Designing a minibinder against a Burkholderiaceae receiver domain

How does a small protein grip a surface that mixes greasy side chains with polar and acidic ones? Hydrophobic groups gain from being covered, while polar groups give up water when buried and need partners in return. This mostly helical site, on a response regulator receiver domain-containing protein from Burkholderiaceae, poses both problems.

Target sequence: MDPFAPAPKVTVWRMPRPASLQNHLLMIADDDQLACQSAAQVLRLAGFEVLTAYSGQEALRLARAAQPAVAILDLSMRIGNGWDTATTLRDEAQEMLLIAHTGFSTHSEWQRAESCGFDAYFVKPCDHDRLIGLIREFLGSCPRANSD

Starting binder: NPPGGISFEEFKRIAKAKLASLGLEVDDEDIRDVYDLFPDSEKLRALPHMLDILIYIGKQKARERAQ

The two are predicted to dock like this:
């Protein structure tokens, strides 16, 4: 495979299958604060509760404290930091839906994201309908442990 | 117009023109709500993001009408 060929616009490799979810919280991590706030607002308008993080370190702190059901990460936050953040999130939350939403558009970056444990990969600019649909499918397929 | 900013009336004009070019509509309350999401110092940089949010709203309203 040509490592410089374009990645697919949207890829879903897998969907986690937890027996139950603690919550339906989403987290978005992107160091472009306006982009992060914009993406969060679209998801809030779609009916989700969304936490925002503007660094990999903040994302890890929030994930540990709030245990979101879904995390959406921009890998370009600093190449080493975005990838390290993803690996740590996967290691600490095996059943979380972990989505890349990134400007990285090459096949080699796409393959690396799968290897890091991402469940899905969305190349910017975001296909909001596809992203919302994936999240709804995930949350709808898993009962909440303590429904309120 | 403040330096580096966009007034609400300027934003509304731009937003309505952009949505009309896509065959979409939103009401003035939607435009105000989106405009108010970002601080005044960030309005110019936020313009493409504000438009993206409004386009999403316009698409949702169009889908609701088609139901």
């Amino acid at each position: 495979m040509d490592p410089f060929a374009p990645a697919p616009k949207v890829t879903v490799w897998r969907m986690p299958r937890p027996a139950s979810l603690q919550n339906h919280l989403l987290m978005i991590a992107d160091d472009d604060q306006l982009a992060c706030q914009s993406a969060a607002q679209v998801l809030r308008l779609a009916g989700f509760e969304v936490l925002t993080a503007y660094s990999g370190q903040e994302a890890l702190r929030l994930a540990r404290a709030a245990q979101p059901a879904v995390a959406i990460l921009d890998l370009s936050m600093r190449i080493g930091n975005g990838w390290d953040t993803a690996t740590t999130l996967r290691d600490e939350a095996q059943e979380m839906l972990l989505i890349a939403h990134t400007g990285f558009s090459t096949h080699s970056e796409w393959q690396r994201a799968e290897s890091c444990g991402f469940d899905a990969y969305f190349v910017k600019p975001c296909d909001h309908d596809r992203l919302i649909g994936l999240i709804r499918e995930f949350l709808g397929s898993c009962p909440r442990a303590n429904s309120d | 117009n403040p330096p580096g900013g966009i007034s609400f009336e300027e934003f509304k004009r731009i937003a309505k023109a952009k949505l009309a070019s896509l065959g979409l509509e939103v009401d003035d309350e939607d435009i105000r709500d989106v405009y108010d999401l970002f601080p005044d110092s960030e309005k110019l940089r936020a313009l493409p993001h504000m438009l993206d949010i409004l386009i999403y709203i316009g698409k949702q309203k169009a889908r609701e009408r088609a139901q």

Every structure here is computed rather than measured, as is every verdict on whether a swap strengthens binding, weakens it or leaves it alone. Each mutant is compared with the template, the best design so far. Residues belong to the binder unless marked as the target's.

Q: What do L37I in helix 2 and E42K in the following loop do together?

A: Predicted affinity holds about steady, and the template stays. Isoleucine meets target Q41 as leucine does, and lysine replaces glutamate against target L34. That contact survives a charge reversal, so it probably relies on the side chain's carbon stem.

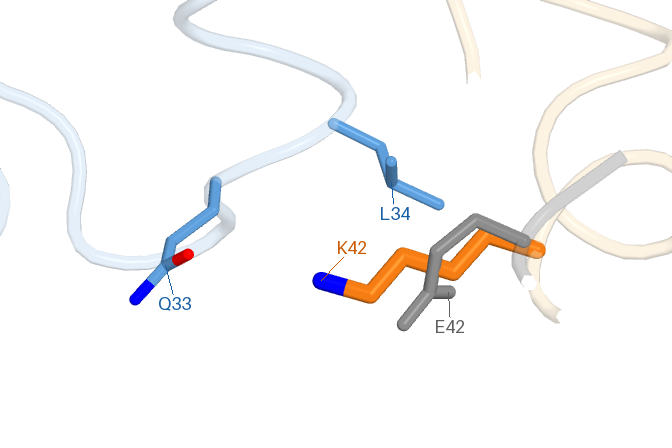
E42K beside target Q33 and L34, with the old side chain gray, the new one orange and target residues blue. In every panel, a dashed line is a polar contact in that particular model; some don't hold up in repeat predictions, and the text doesn't count them.

Q: What about F38Q in the loop with Q60L in helix 3?

A: Predicted affinity falls sharply, and the mutant cannot be placed reliably on the target. In the template, F38 rests on target L34, while Q60 only grazes target D129. Losing the ring's hydrophobic cover is the likelier cause, though the pairing leaves this unproven.

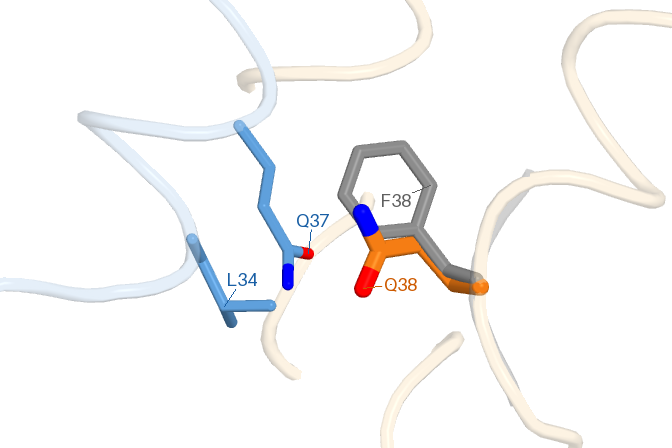
F38Q, overlaid on the template's pose, with target L34 and Q37.

Q: How does H49Y in helix 3 fare?

A: Predicted binding is stronger, and this mutant becomes the template. Tyrosine keeps histidine's contacts with target L34, A35 and S38 and adds a hydrogen bond to target D32. Its longer reach and hydroxyl tip seem to suit a hydrophobic patch with an acid at its edge.

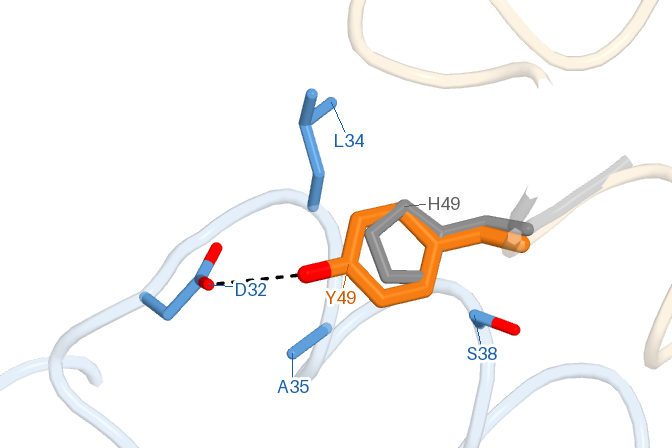
H49Y with target D32, L34, A35 and S38.

Q: One helical turn along, what does D52F do?

A: Predicted affinity decreases steeply. Aspartate both touches target H128 and hydrogen-bonds to it. Phenylalanine still touches it but cannot make that bond, which suggests that this histidine needs a polar partner more than a greasy cover.

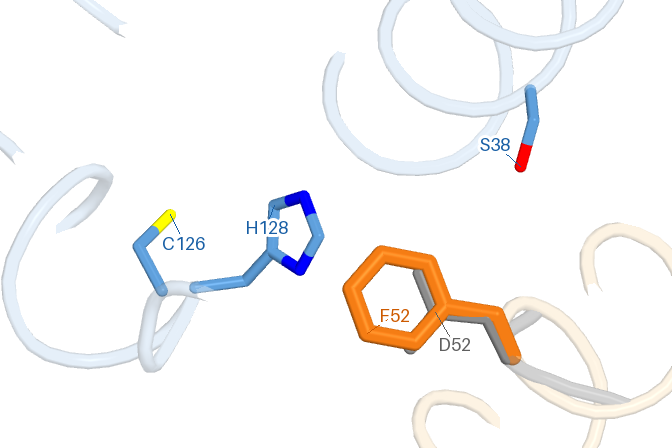
D52F with target S38, C126 and H128.

Q: What happens with Y49V?

A: Predicted binding is much weaker, with no dependable model of the complex. Valine is short and has no hydroxyl, so it presumably can neither reach target D32 nor span target L34, A35 and S38 as the ring does.

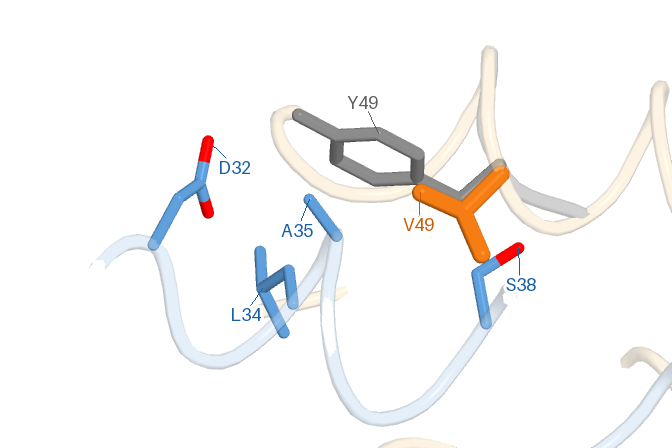
Y49V, overlaid on the template's pose, with target D32, L34, A35 and S38.

Q: And R45L with A46G, early in helix 3?

A: Predicted affinity falls a long way. Arginine lies against target L34, whereas leucine only brushes it, and position 46 hardly meets it before or after. Lost packing may contribute, as may glycine's tendency to loosen a helix.

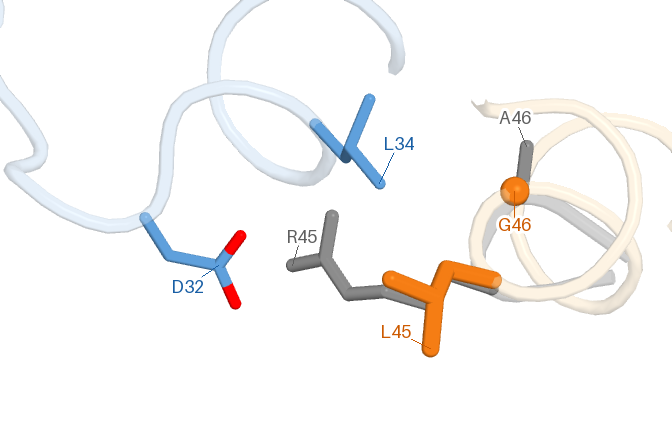
R45L and A46G with target D32 and L34.

Q: What comes of L37S together with K59R in helix 3?

A: Predicted affinity is essentially unchanged, and neither swap is kept. Serine trades leucine's packing against target Q41 for a hydrogen bond, position 59 loses a marginal contact with target D129, and F38 picks up target S38. These small changes may balance out.

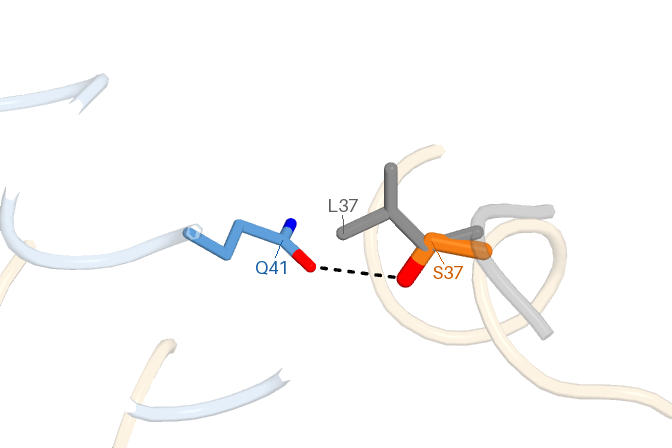
L37S with target Q41.

Q: How does the binder respond to I57L in helix 3?

A: Predicted binding stays about level, so I57 remains. Both isomers sit against target L45, and F38 again gains target S38. Hydrophobic character at this size appears to matter more than where the side chain branches.

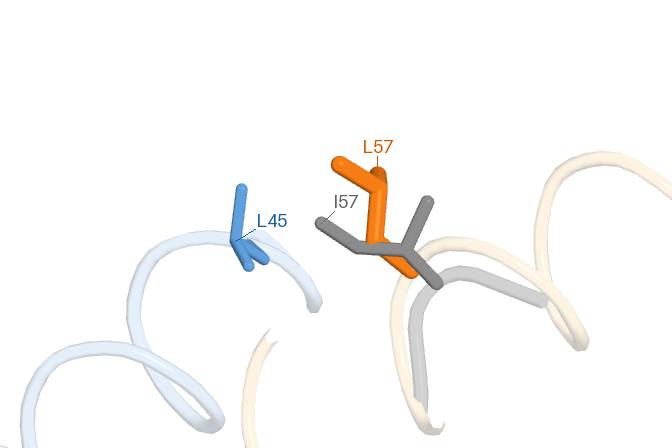
I57L with target L45.

Q: What if Y49L is combined with Y56M, also in helix 3?

A: Predicted affinity decreases greatly, and no trustworthy pose emerges. The mutant gives up one ring that hydrogen-bonds to target D32 and another that covers target V42, L45 and I132. Either loss could be responsible.

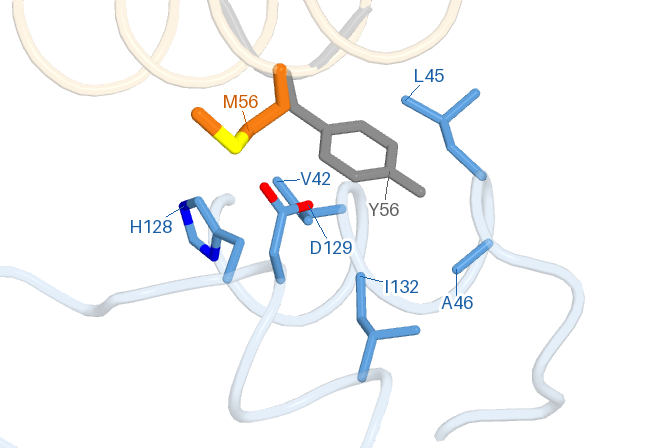
Y56M, overlaid on the template's pose, with target V42, L45, A46, H128, D129 and I132.

Q: How about L37Y with Y49K?

A: Predicted binding is far weaker, and the binder's placement is uncertain. Lysine could in principle pair with target D32, but it lacks a flat face to lay over target L34 and A35. Every mutant so far that removes Y49 suffers, although here a bulkier neighbor for target Q41 may also count.

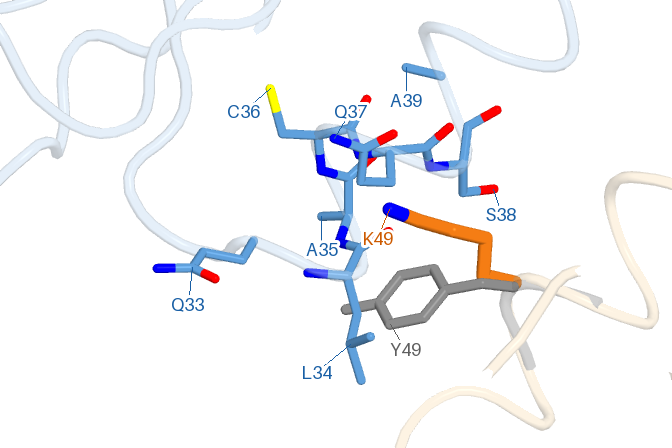
Y49K, overlaid on the template's pose, with target Q33 through A39.

Q: What do R45Q and R63K, at opposite ends of helix 3, do?

A: Predicted affinity falls. Lysine preserves the salt bridge from position 63 to target D129, while glutamine at 45 almost loses touch with target L34. The contacts point toward R45Q without isolating it.

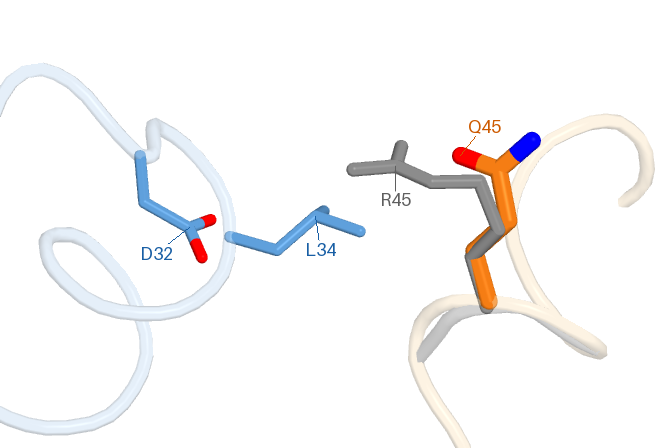
R45Q with target D32 and L34.

Q: What is the effect of R45Y?

A: There is a large decrease in predicted affinity. Despite its size, tyrosine only skims target L34. A rigid ring probably cannot follow the path that arginine's flexible chain takes, and it also removes a positive charge near target D32.

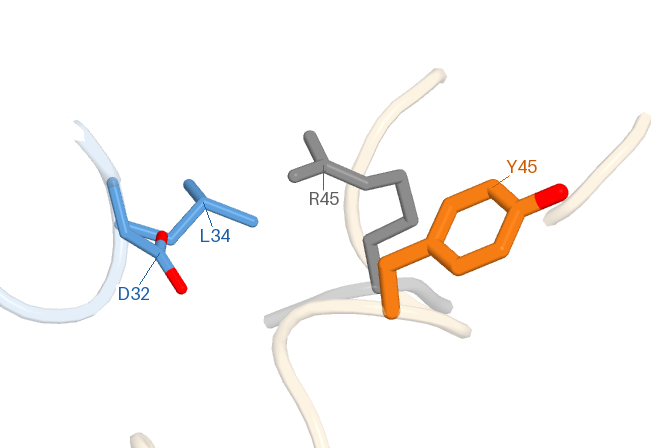
R45Y with target D32 and L34.

Q: What follows from L37W with R45F?

A: Predicted binding is much weaker. Tryptophan keeps target Q41 and reaches target L45 too, but I53 loses its contact with target Q41, and F45 scarcely meets target L34. The result resembles that of R45Y, though crowding by tryptophan may add to it.

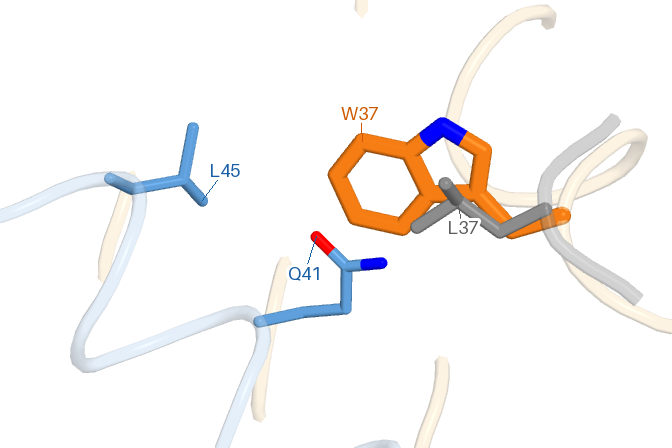
L37W with target Q41 and L45.

Q: What about S41D in the loop with Y56F?

A: Predicted affinity rises, and both swaps enter the template. Phenylalanine retains target V42, L45 and I132 and adds target H128, while F38 gains target S38. Shedding the hydroxyl may let the ring settle better into this largely hydrophobic patch. Position 41 makes no lasting target contact in either form, but an indirect contribution cannot be excluded.

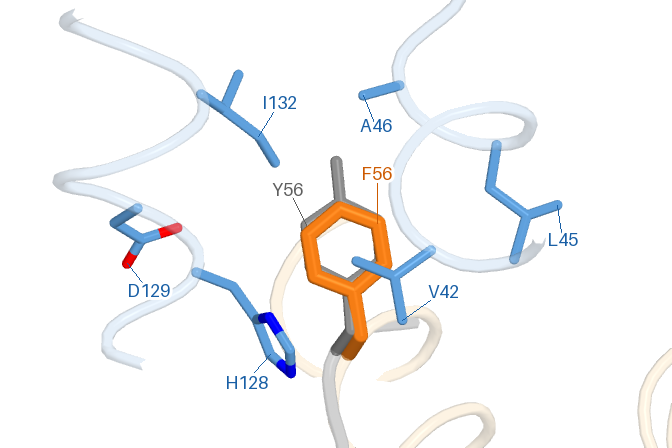
Y56F with target V42, L45, A46, H128, D129 and I132.

Q: How does F56I compare?

A: Predicted affinity falls steeply. Isoleucine holds target V42 and H128 but lets go of target L45 and I132, and the hydrogen bond from D52 to target H128 disappears. Being hydrophobic is apparently not enough without the breadth to bridge the patch.

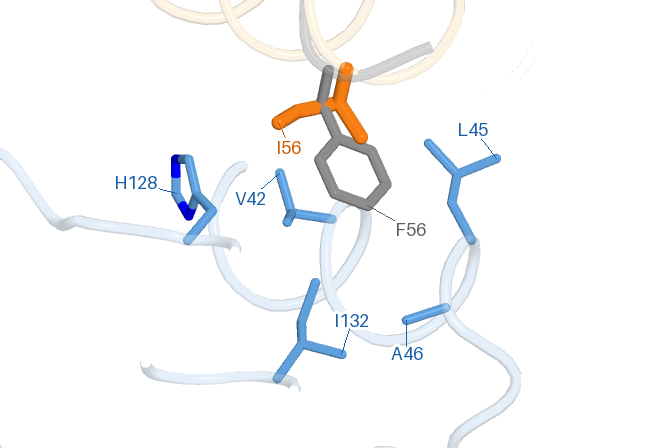
F56I with target V42, L45, A46, H128 and I132.

Q: What does R45Q do alone?

A: Predicted binding is weaker. In this template, arginine forms a salt bridge with target D32 as well as lying against target L34. Neutral glutamine loses the bridge and most of that packing, which probably explains the decrease. A46 now meets target L34, but F38 slips off target S38.

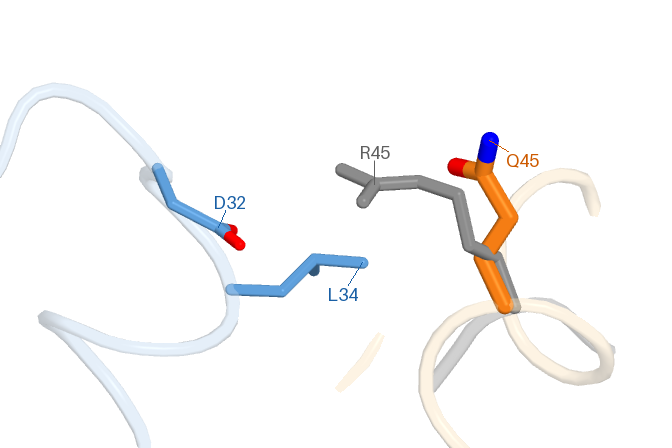
R45Q beside target D32 and L34.

Q: And F56T?

A: Predicted affinity decreases sharply. Of the ring's partners, small, polar threonine keeps only target V42, and Y49 loses its hydrogen bond to target D32. As with isoleucine, a bond elsewhere breaks, suggesting that the ring helps seat the whole helix.

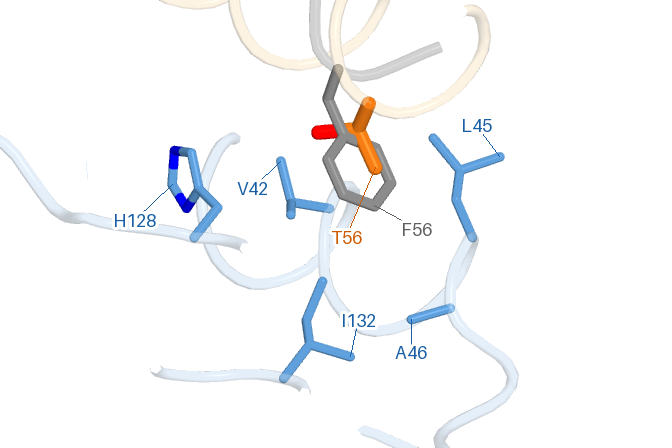
F56T with target V42, L45, A46, H128 and I132.

Q: What happens when A46L accompanies D52E?

A: Predicted binding is far weaker, and the complex has no convincing arrangement. Glutamate keeps the charge, but its extra carbon may spoil the hydrogen bond to target H128. Leucine adds bulk where alanine just grazes target L34. The two effects cannot be separated.

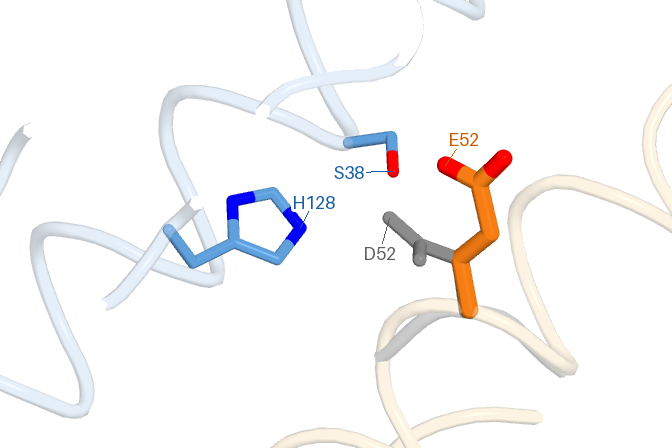
D52E, overlaid on the template's pose, with target S38 and H128.

Q: What do L37T and I57F do together?

A: Predicted affinity falls greatly. Threonine retains only a faint contact with target Q41, while phenylalanine still lies against target L45. The ring may be too bulky there, but the contacts do not explain so large a loss.

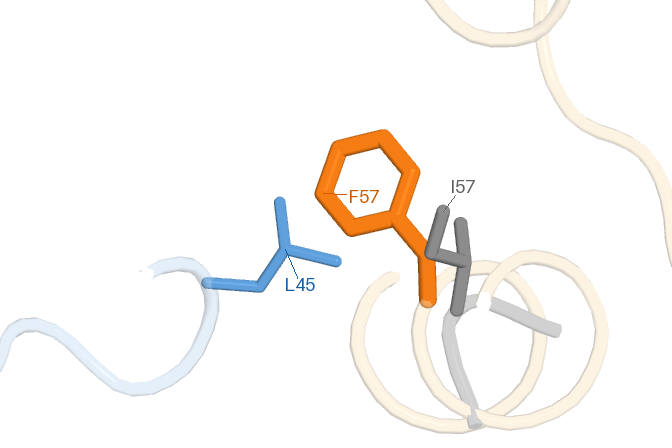
I57F with target L45.

The best design is the template carrying S41D, H49Y and Y56F. Its predicted binding is far stronger than that of the starting binder, and its interface is modelled with confidence.

Final binder: NPPGGISFEEFKRIAKAKLASLGLEVDDEDIRDVYDLFPDDEKLRALPYMLDILIFIGKQKARERAQ

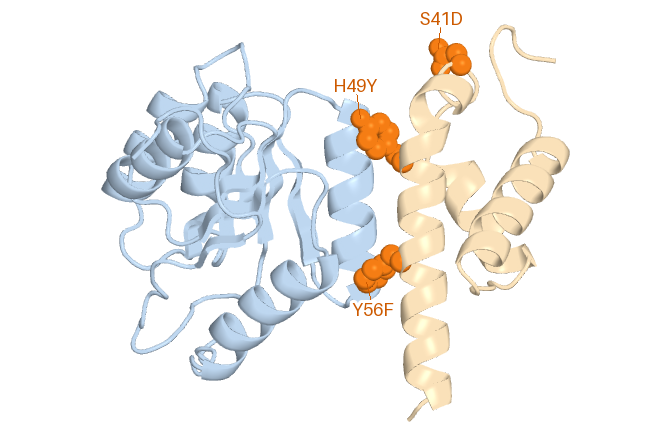
The final complex, with the target pale blue, the binder pale orange and side chains that differ from the start as orange spheres.

The predictions favor a binder whose helix 3 presents two aromatic rings: tyrosine at 49, covering target L34, A35 and S38 while hydrogen-bonding to target D32, and phenylalanine at 56, spanning target V42, L45, H128 and I132. Around them they favor well-matched polar partners, with arginine at 45 for target D32 and L34, and aspartate at 52 for target H128. At 63, either arginine or lysine reaches target D129.

F38 and E42 help cover target L34, I53 lies on target S38 and Q41, and isoleucine or leucine at 57 suits target L45. Positions 37, 42 and 59 tolerate some variation. The predictions argue against replacing either helix 3 ring with a nonaromatic side chain, giving up R45 or D52, or assuming that more hydrophobic bulk means a better fit.